An arginine on a helix near the C-terminus was the most distinctive residue of this site, meeting both chains of the starting antibody Fv. The target was a bacterial Cupin 2 conserved barrel domain protein, and the site also took in a histidine-rich loop. All structures and outcomes described here were computed, with no affinity measurement behind them.

Target sequence: MHAVQSADIKSFAIGLMNLRPFAGQQLMAVRVDAPKGATAPAHSHPHEQMTLVISGRLRFRVGDEWRELGPLEIVHIPGGVEHEAIMEEDSVFFDLFHPIRADFLQRQAEAGS

Starting Fv: VH: QVQLQESGPGLVKPSETLSLTCTVSGFSLTDYALHWVRQAPGKGLEWLGVIYGNENTKYNTPFTSRLTISVDTSKNQFSLKLSSVTAADTAVYYCAREEDTYLEHWGQGTLVTVSS VL: EIVLTQSPDFQSVTPKEKVTITCRASQSIQDFLHWYQQKPDQSPKLLIKHASTLESGIPSRFSGSGSGTDFTLTINSLEAEDAATYYCQQGFSTRLTFGQGTKLEIK

Predicted complex (target, then binder):
Amino acid sequence: MHAVQSADIKSFAIGLMNLRPFAGQQLMAVRVDAPKGATAPAHSHPHEQMTLVISGRLRFRVGDEWRELGPLEIVHIPGGVEHEAIMEEDSVFFDLFHPIRADFLQRQAEAGS
Amino acid sequence: QVQLQESGPGLVKPSETLSLTCTVSGFSLTDYALHWVRQAPGKGLEWLGVIYGNENTKYNTPFTSRLTISVDTSKNQFSLKLSSVTAADTAVYYCAREEDTYLEHWGQGTLVTVSS
Amino acid sequence: EIVLTQSPDFQSVTPKEKVTITCRASQSIQDFLHWYQQKPDQSPKLLIKHASTLESGIPSRFSGSGSGTDFTLTINSLEAEDAATYYCQQGFSTRLTFGQGTKLEIK
């Protein structure tokens, strides 16, 4: 069994967001902590994604559609679809990926001094 | 509407510091990783370094002792300083914005010549 | 450091031919490999992201494939305006690297 407290996972930053990846073989969960006003800038990747909000409030875009997401709400992002998010409050959310974002593990290993 | 524009002196003397500024518009500096890339005449692209929204930096290994990248959010600018330049530092310098590991938006580039 | 090696360094090509350019990474980078086109006196232009996703506004004659260490850029029916230098770039590491470039010229 591999189990952790997600807040104890070593983080790396993208913009103002702090990412804490936890990977299995095929699935990855990434805890993201971000302050109000932070953004996940518009981007795309081939990895399928779901975003699950734990606390706070996100204004989230998938393709041409915008929606607010609050605690315990989930959004699906198909692979290759452009998406972005804006933190309307201090927020904690999980990004779930298939396949794993192995670059996030590399970046985690590179983080720090 | 996203724009990046390099500016600075086109001529720098050997042993001096090369100083460039990238002025941005259409986005917030703190939301993106921001890069400097250079290209010596007739040569390939060489990555120099990156600055993140939390102002952390990473530099290409040969440049760690000479390179500083910094940001001024009040002016919508990020900057490059490269100390102790030689003729080998003559290049076109680009600033670029990273999306998800790729560089979609680039400045037009500015040529810096290191010559006495 | 993740080294990207492109092949060929240079190719003289005829319009309407199929052109293949390769990029090999010194370690697995999954699909975090991107392709750029650069014409003389211009900035690089993103063509393909994440190995195979065509950037918006790029002609469909461009395609990309590969994962892990071996990647290919294909131009299926070369146009005269495709004469340029092509670069691969990895973003798997926070320290980005570029391939050395492949120059295509028209015969």

Binder residues carry H: or L: for the heavy or light chain, and target residues have no prefix. Numbering is sequential along each chain and follows no antibody scheme.

At the start, that arginine, Arg107, formed a salt bridge with H:Glu98, while CDR-L3 lay along its helix from Ala102 to Glu110. CDR-H3 and CDR-L2 met the loop around Ser44, and CDR-H1 reached Leu16, Thr39 and Pro41. Each mutant was made from the best design so far, the incumbent, and compared with it.

L:Ser93→Tyr, in CDR-L3, underperformed the starting design in silico by a wide margin. The serine had hydrogen-bonded to Glu110, and the mutant could not be placed reliably on the target. A bulky ring may fit poorly where a short hydroxyl met the helix, though there were no dependable new contacts to confirm this.

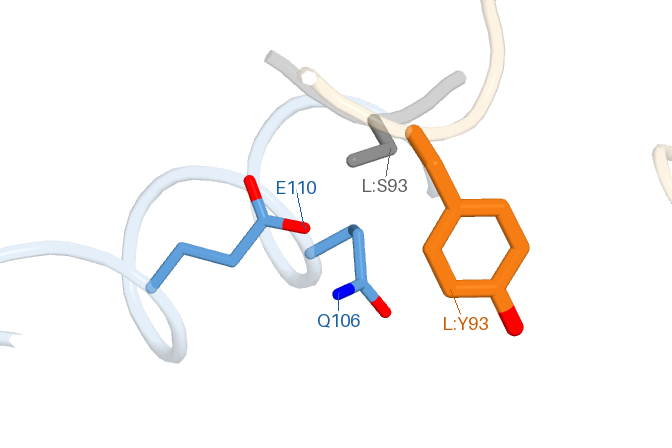
L:Ser93→Tyr is shown with the old side chain in gray, the new one in orange, and target residues Gln106 and Glu110 in blue. Here and below, any dashes link polar atoms that lie close in one sampled model; the discussion ignores those that don't recur across predictions.

L:His50→Val, in CDR-L2, also underperformed badly. The histidine had hydrogen-bonded to the Ser44 backbone and rested against His45 and Pro46, whereas the valine mutant yielded no trustworthy binding mode. A short, branched, nonpolar side chain probably lacked the reach or polarity to meet this loop.

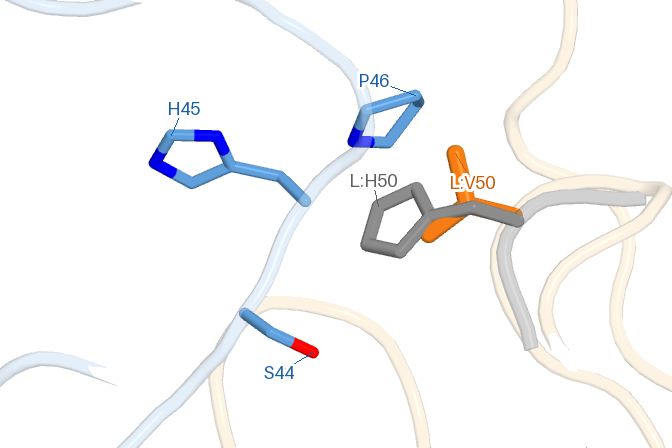
L:His50→Val is shown near Ser44, His45 and Pro46, with the mutant laid onto the earlier design's pose.

L:Thr94→Ser, in CDR-L3, outperformed the starting design in silico and became the incumbent. Like threonine, serine lay against Arg107 and hydrogen-bonded to Glu110 through both backbone and side chain. Elsewhere, H:Tyr102 and L:Lys49 lost their hydrogen bonds to Ser44. Shedding a methyl group may have eased the fit against the helix, but the contacts did not explain the gain.

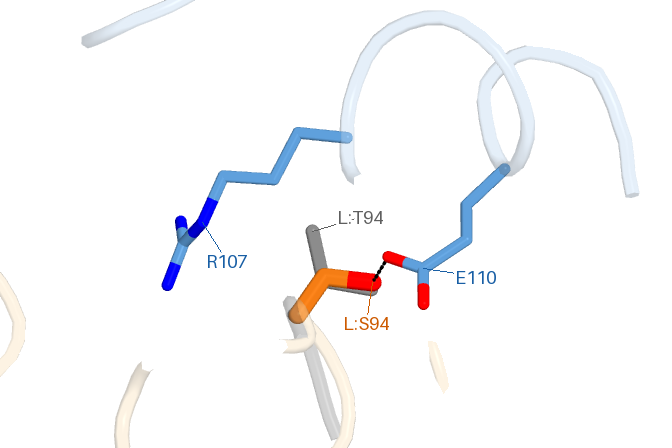
L:Thr94→Ser is shown beside Arg107 and Glu110.

With L:Asp31→Glu, in CDR-L1, the design ran level with the incumbent, and the change was not kept. Aspartate had only grazed Pro46 and His47, and glutamate made no lasting contact. Lengthening a side chain at the rim while preserving its charge apparently mattered little.

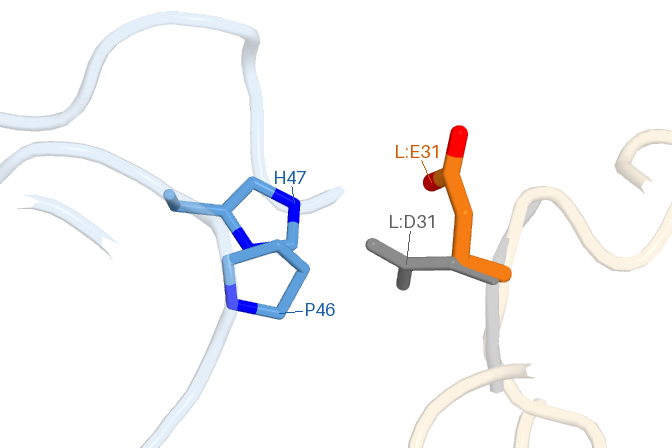
L:Asp31→Glu is shown with Pro46 and His47.

H:Tyr102→Thr, in CDR-H3, underperformed heavily. In the incumbent the tyrosine merely brushed His43 and Ser44, yet the mutant had no dependable placement. Such light contacts did not account for so large a loss. One possibility is that a β-branched residue disturbed the shape of CDR-H3.

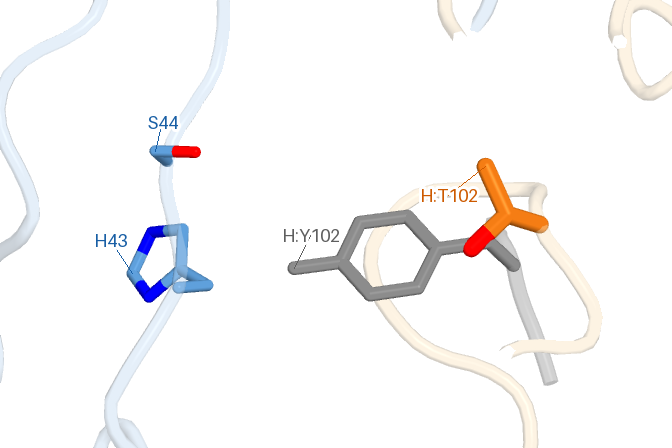
H:Tyr102→Thr is shown with His43 and Ser44.

H:Tyr52→Trp, in CDR-H2, made no appreciable difference, so tyrosine stayed. Glancing contacts with Ala13 and Arg107 gave way to equally faint ones with Ala13, Ile14 and Gly15, and L:Arg95 lost its hydrogen bond to the Ser113 backbone. The larger ring seemed to find no pocket to fill.

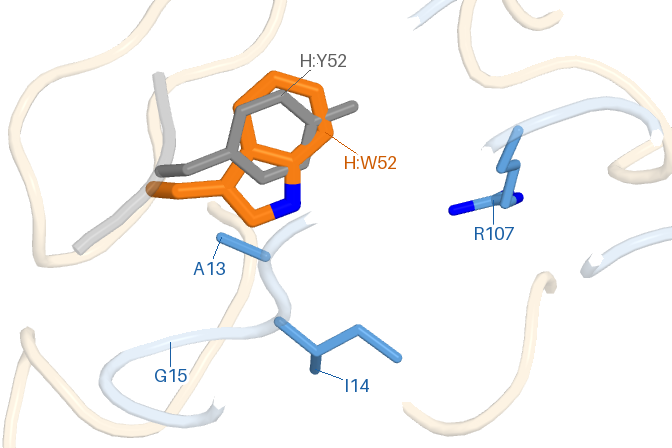
H:Tyr52→Trp is shown with Ala13, Ile14, Gly15 and Arg107.

L:Ser93→Tyr, now made alongside L:Ser94, underperformed the incumbent in silico. Serine had hydrogen-bonded to Glu110 and, through its backbone, to Arg107, while tyrosine leaned on Gln106 instead. H:Tyr102 and L:Lys49 regained their bonds to Ser44, but the H:Glu98 salt bridge to Arg107 disappeared, as did the packing of L:Gln30 against Ala102 and the L:Arg95 bond to Ser113. Having done worse in both backgrounds, tyrosine was probably too large to preserve the polar network along the helix.

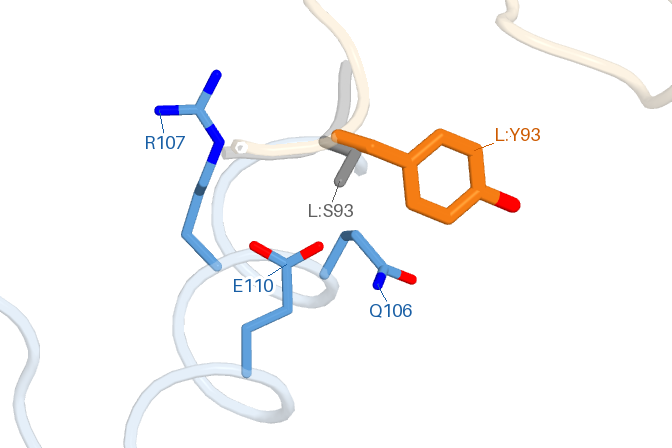
L:Ser93→Tyr is shown with Gln106, Arg107 and Glu110.

L:Gln30→Val, in CDR-L1, roughly matched the incumbent without replacing it. Glutamine had packed against Ala102 and hydrogen-bonded to its backbone, while valine scarcely reached that residue. The hydrogen bond therefore looked dispensable.

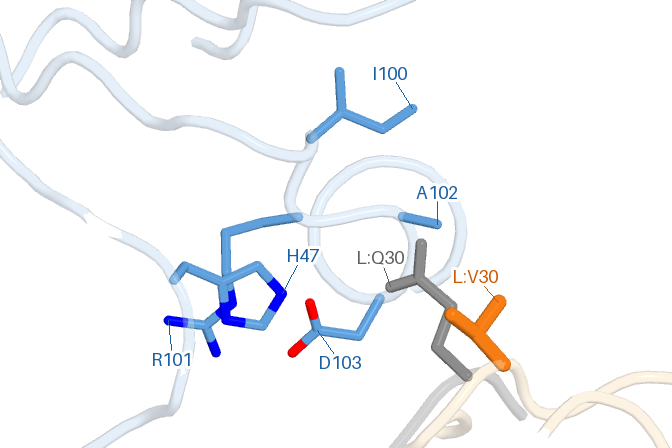
L:Gln30→Val is shown with His47 and the stretch from Ile100 to Asp103.

The CDR-H3 mutant H:Glu98→Leu underperformed severely. It removed the salt bridge to Arg107, and no convincing complex emerged. Leucine offers a guanidinium group neither a countercharge nor a side-chain acceptor, which suggests that the ion pair helped to anchor the Fv.

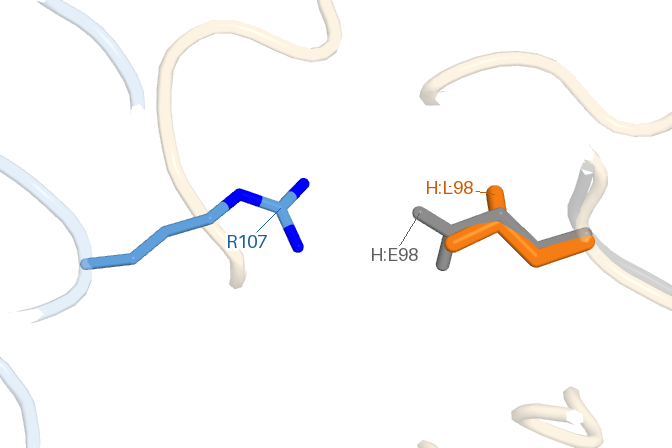
H:Glu98→Leu is shown beside Arg107, with the mutant laid onto the earlier design's pose.

L:Ser94→Ala, in CDR-L3, came out about even, and serine was retained. Alanine kept the backbone hydrogen bond to Glu110 but gave up the side-chain bond and the packing against Arg107. The main chain thus appeared to matter more here than the hydroxyl.

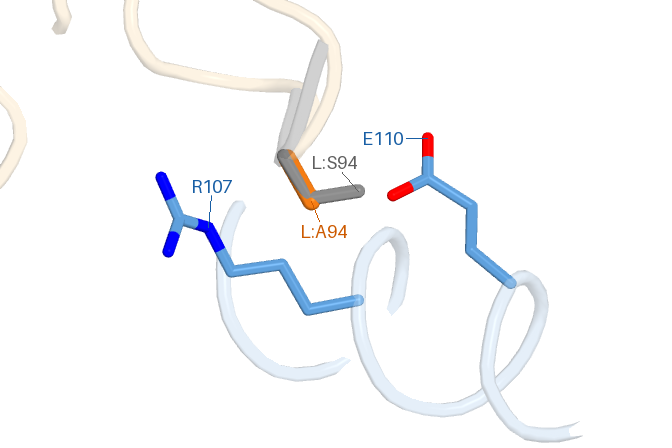
L:Ser94→Ala is shown beside Arg107 and Glu110.

In CDR-L2, L:His50→Gln performed on a par with the incumbent and was not carried forward. Glutamine still lay against His45 and Pro46, although the hydrogen bond to the Ser44 backbone was gone. Set beside the valine result, this suggested that a polar side chain long enough to cover the loop counted for more than that particular bond.

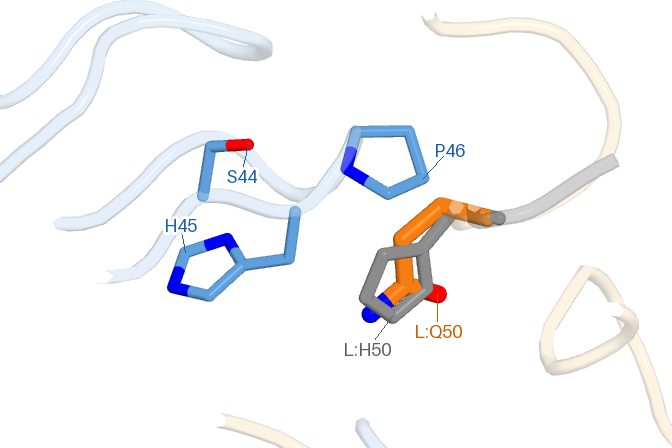
L:His50→Gln is shown with Ser44, His45 and Pro46.

L:Gln30→Met, in CDR-L1, underperformed in silico by a large margin. Methionine preserved the packing against Ala102 and lost the hydrogen bond to its backbone. Valine had lost the same bond harmlessly, so the contacts left this result unexplained. A long hydrophobic side chain may have been harder to accommodate than a compact one.

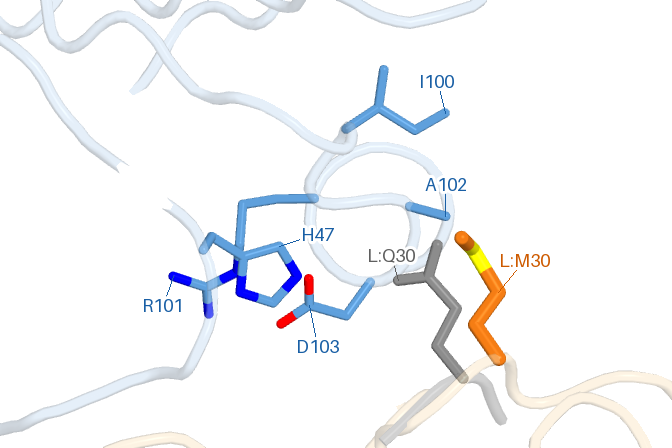
L:Gln30→Met is shown with His47 and the stretch from Ile100 to Asp103.

L:Ser94→Gly, in CDR-L3, greatly underperformed the incumbent. The Fv was modelled in a different orientation, in which this residue had left Arg107 and Glu110 and only skimmed Ala42 and Glu82. Since alanine had been tolerated, the missing hydroxyl was an unlikely cause. More plausibly, glycine's flexibility loosened the backbone that engaged Glu110.

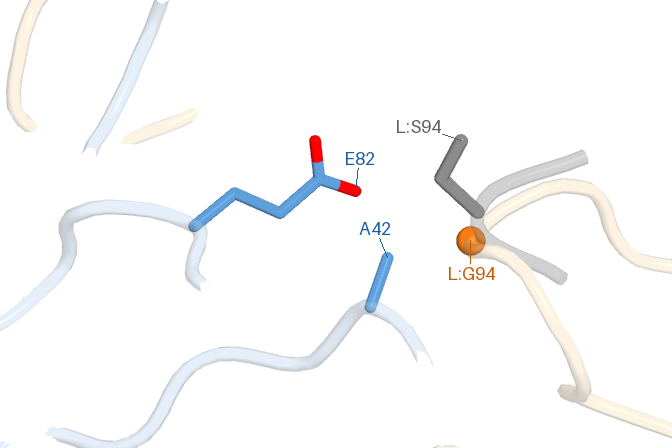
L:Ser94→Gly is shown near Ala42 and Glu82, with the old binder laid onto the new pose.

H:Tyr102→Glu, in CDR-H3, outperformed the incumbent in silico and was carried forward with L:Ser94. Tyrosine had lightly touched His43 and Ser44, and glutamate held no steady contact with the target, so no direct interaction explained the improvement. The ring was evidently unnecessary. Given the threonine result, an unbranched β-carbon may have suited the loop, and the added charge may have helped indirectly.

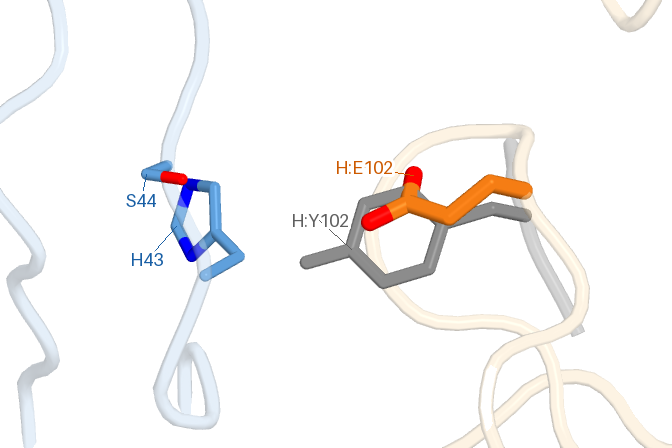
H:Tyr102→Glu is shown with His43 and Ser44.

H:Asp100→Pro, also in CDR-H3, underperformed sharply. Aspartate had sat against His43 and formed a salt bridge with Arg101, despite the like charge of Asp103 nearby. The proline mutant could not be positioned with any assurance. Proline both removes the charge and constrains the backbone, and either effect could have been responsible.

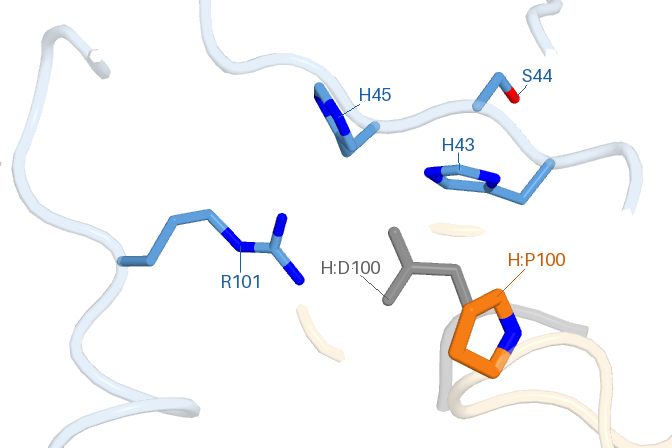
H:Asp100→Pro is shown with His43, Ser44, His45 and Arg101.

The best design overall was L:Thr94→Ser/H:Tyr102→Glu. It far outperformed the starting Fv in silico, although its interface was predicted with only moderate confidence.

Final Fv: VH: QVQLQESGPGLVKPSETLSLTCTVSGFSLTDYALHWVRQAPGKGLEWLGVIYGNENTKYNTPFTSRLTISVDTSKNQFSLKLSSVTAADTAVYYCAREEDTELEHWGQGTLVTVSS VL: EIVLTQSPDFQSVTPKEKVTITCRASQSIQDFLHWYQQKPDQSPKLLIKHASTLESGIPSRFSGSGSGTDFTLTINSLEAEDAATYYCQQGFSSRLTFGQGTKLEIK

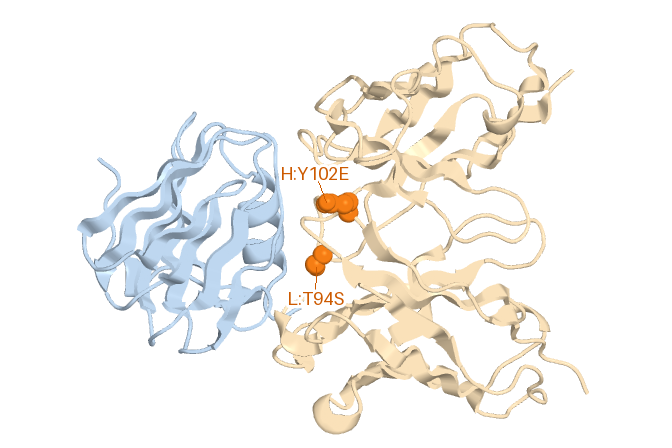
The whole final complex is shown with the target in pale blue, the binder in pale orange, and the side chains of L:Thr94→Ser/H:Tyr102→Glu as orange spheres.

Against this target, the predictions favored acidic CDR-H3 residues facing the arginines, with H:Glu98 paired to Arg107 and H:Asp100 to Arg101. Along the helix they favored small CDR-L3 residues that hydrogen-bonded to Arg107 and Glu110, namely serine at L:93 and serine or alanine at L:94. The surface of His45 and Pro46 accepted histidine or glutamine at L:50. Aromatic packing came from L:Phe32 against His47, Arg101 and Asp103, from L:Phe92 against the helix, and from H:Tyr32 against Pro41, though none of these was varied.

Glutamate was preferred at H:102, while the changes tried at L:31 and H:52 made little difference, as did valine at L:30. The predictions argued against leucine at H:98, proline at H:100, tyrosine at L:93, glycine at L:94, valine at L:50 and methionine at L:30. They also disfavored threonine at H:102, a reminder that a position with little target contact was not necessarily free to vary.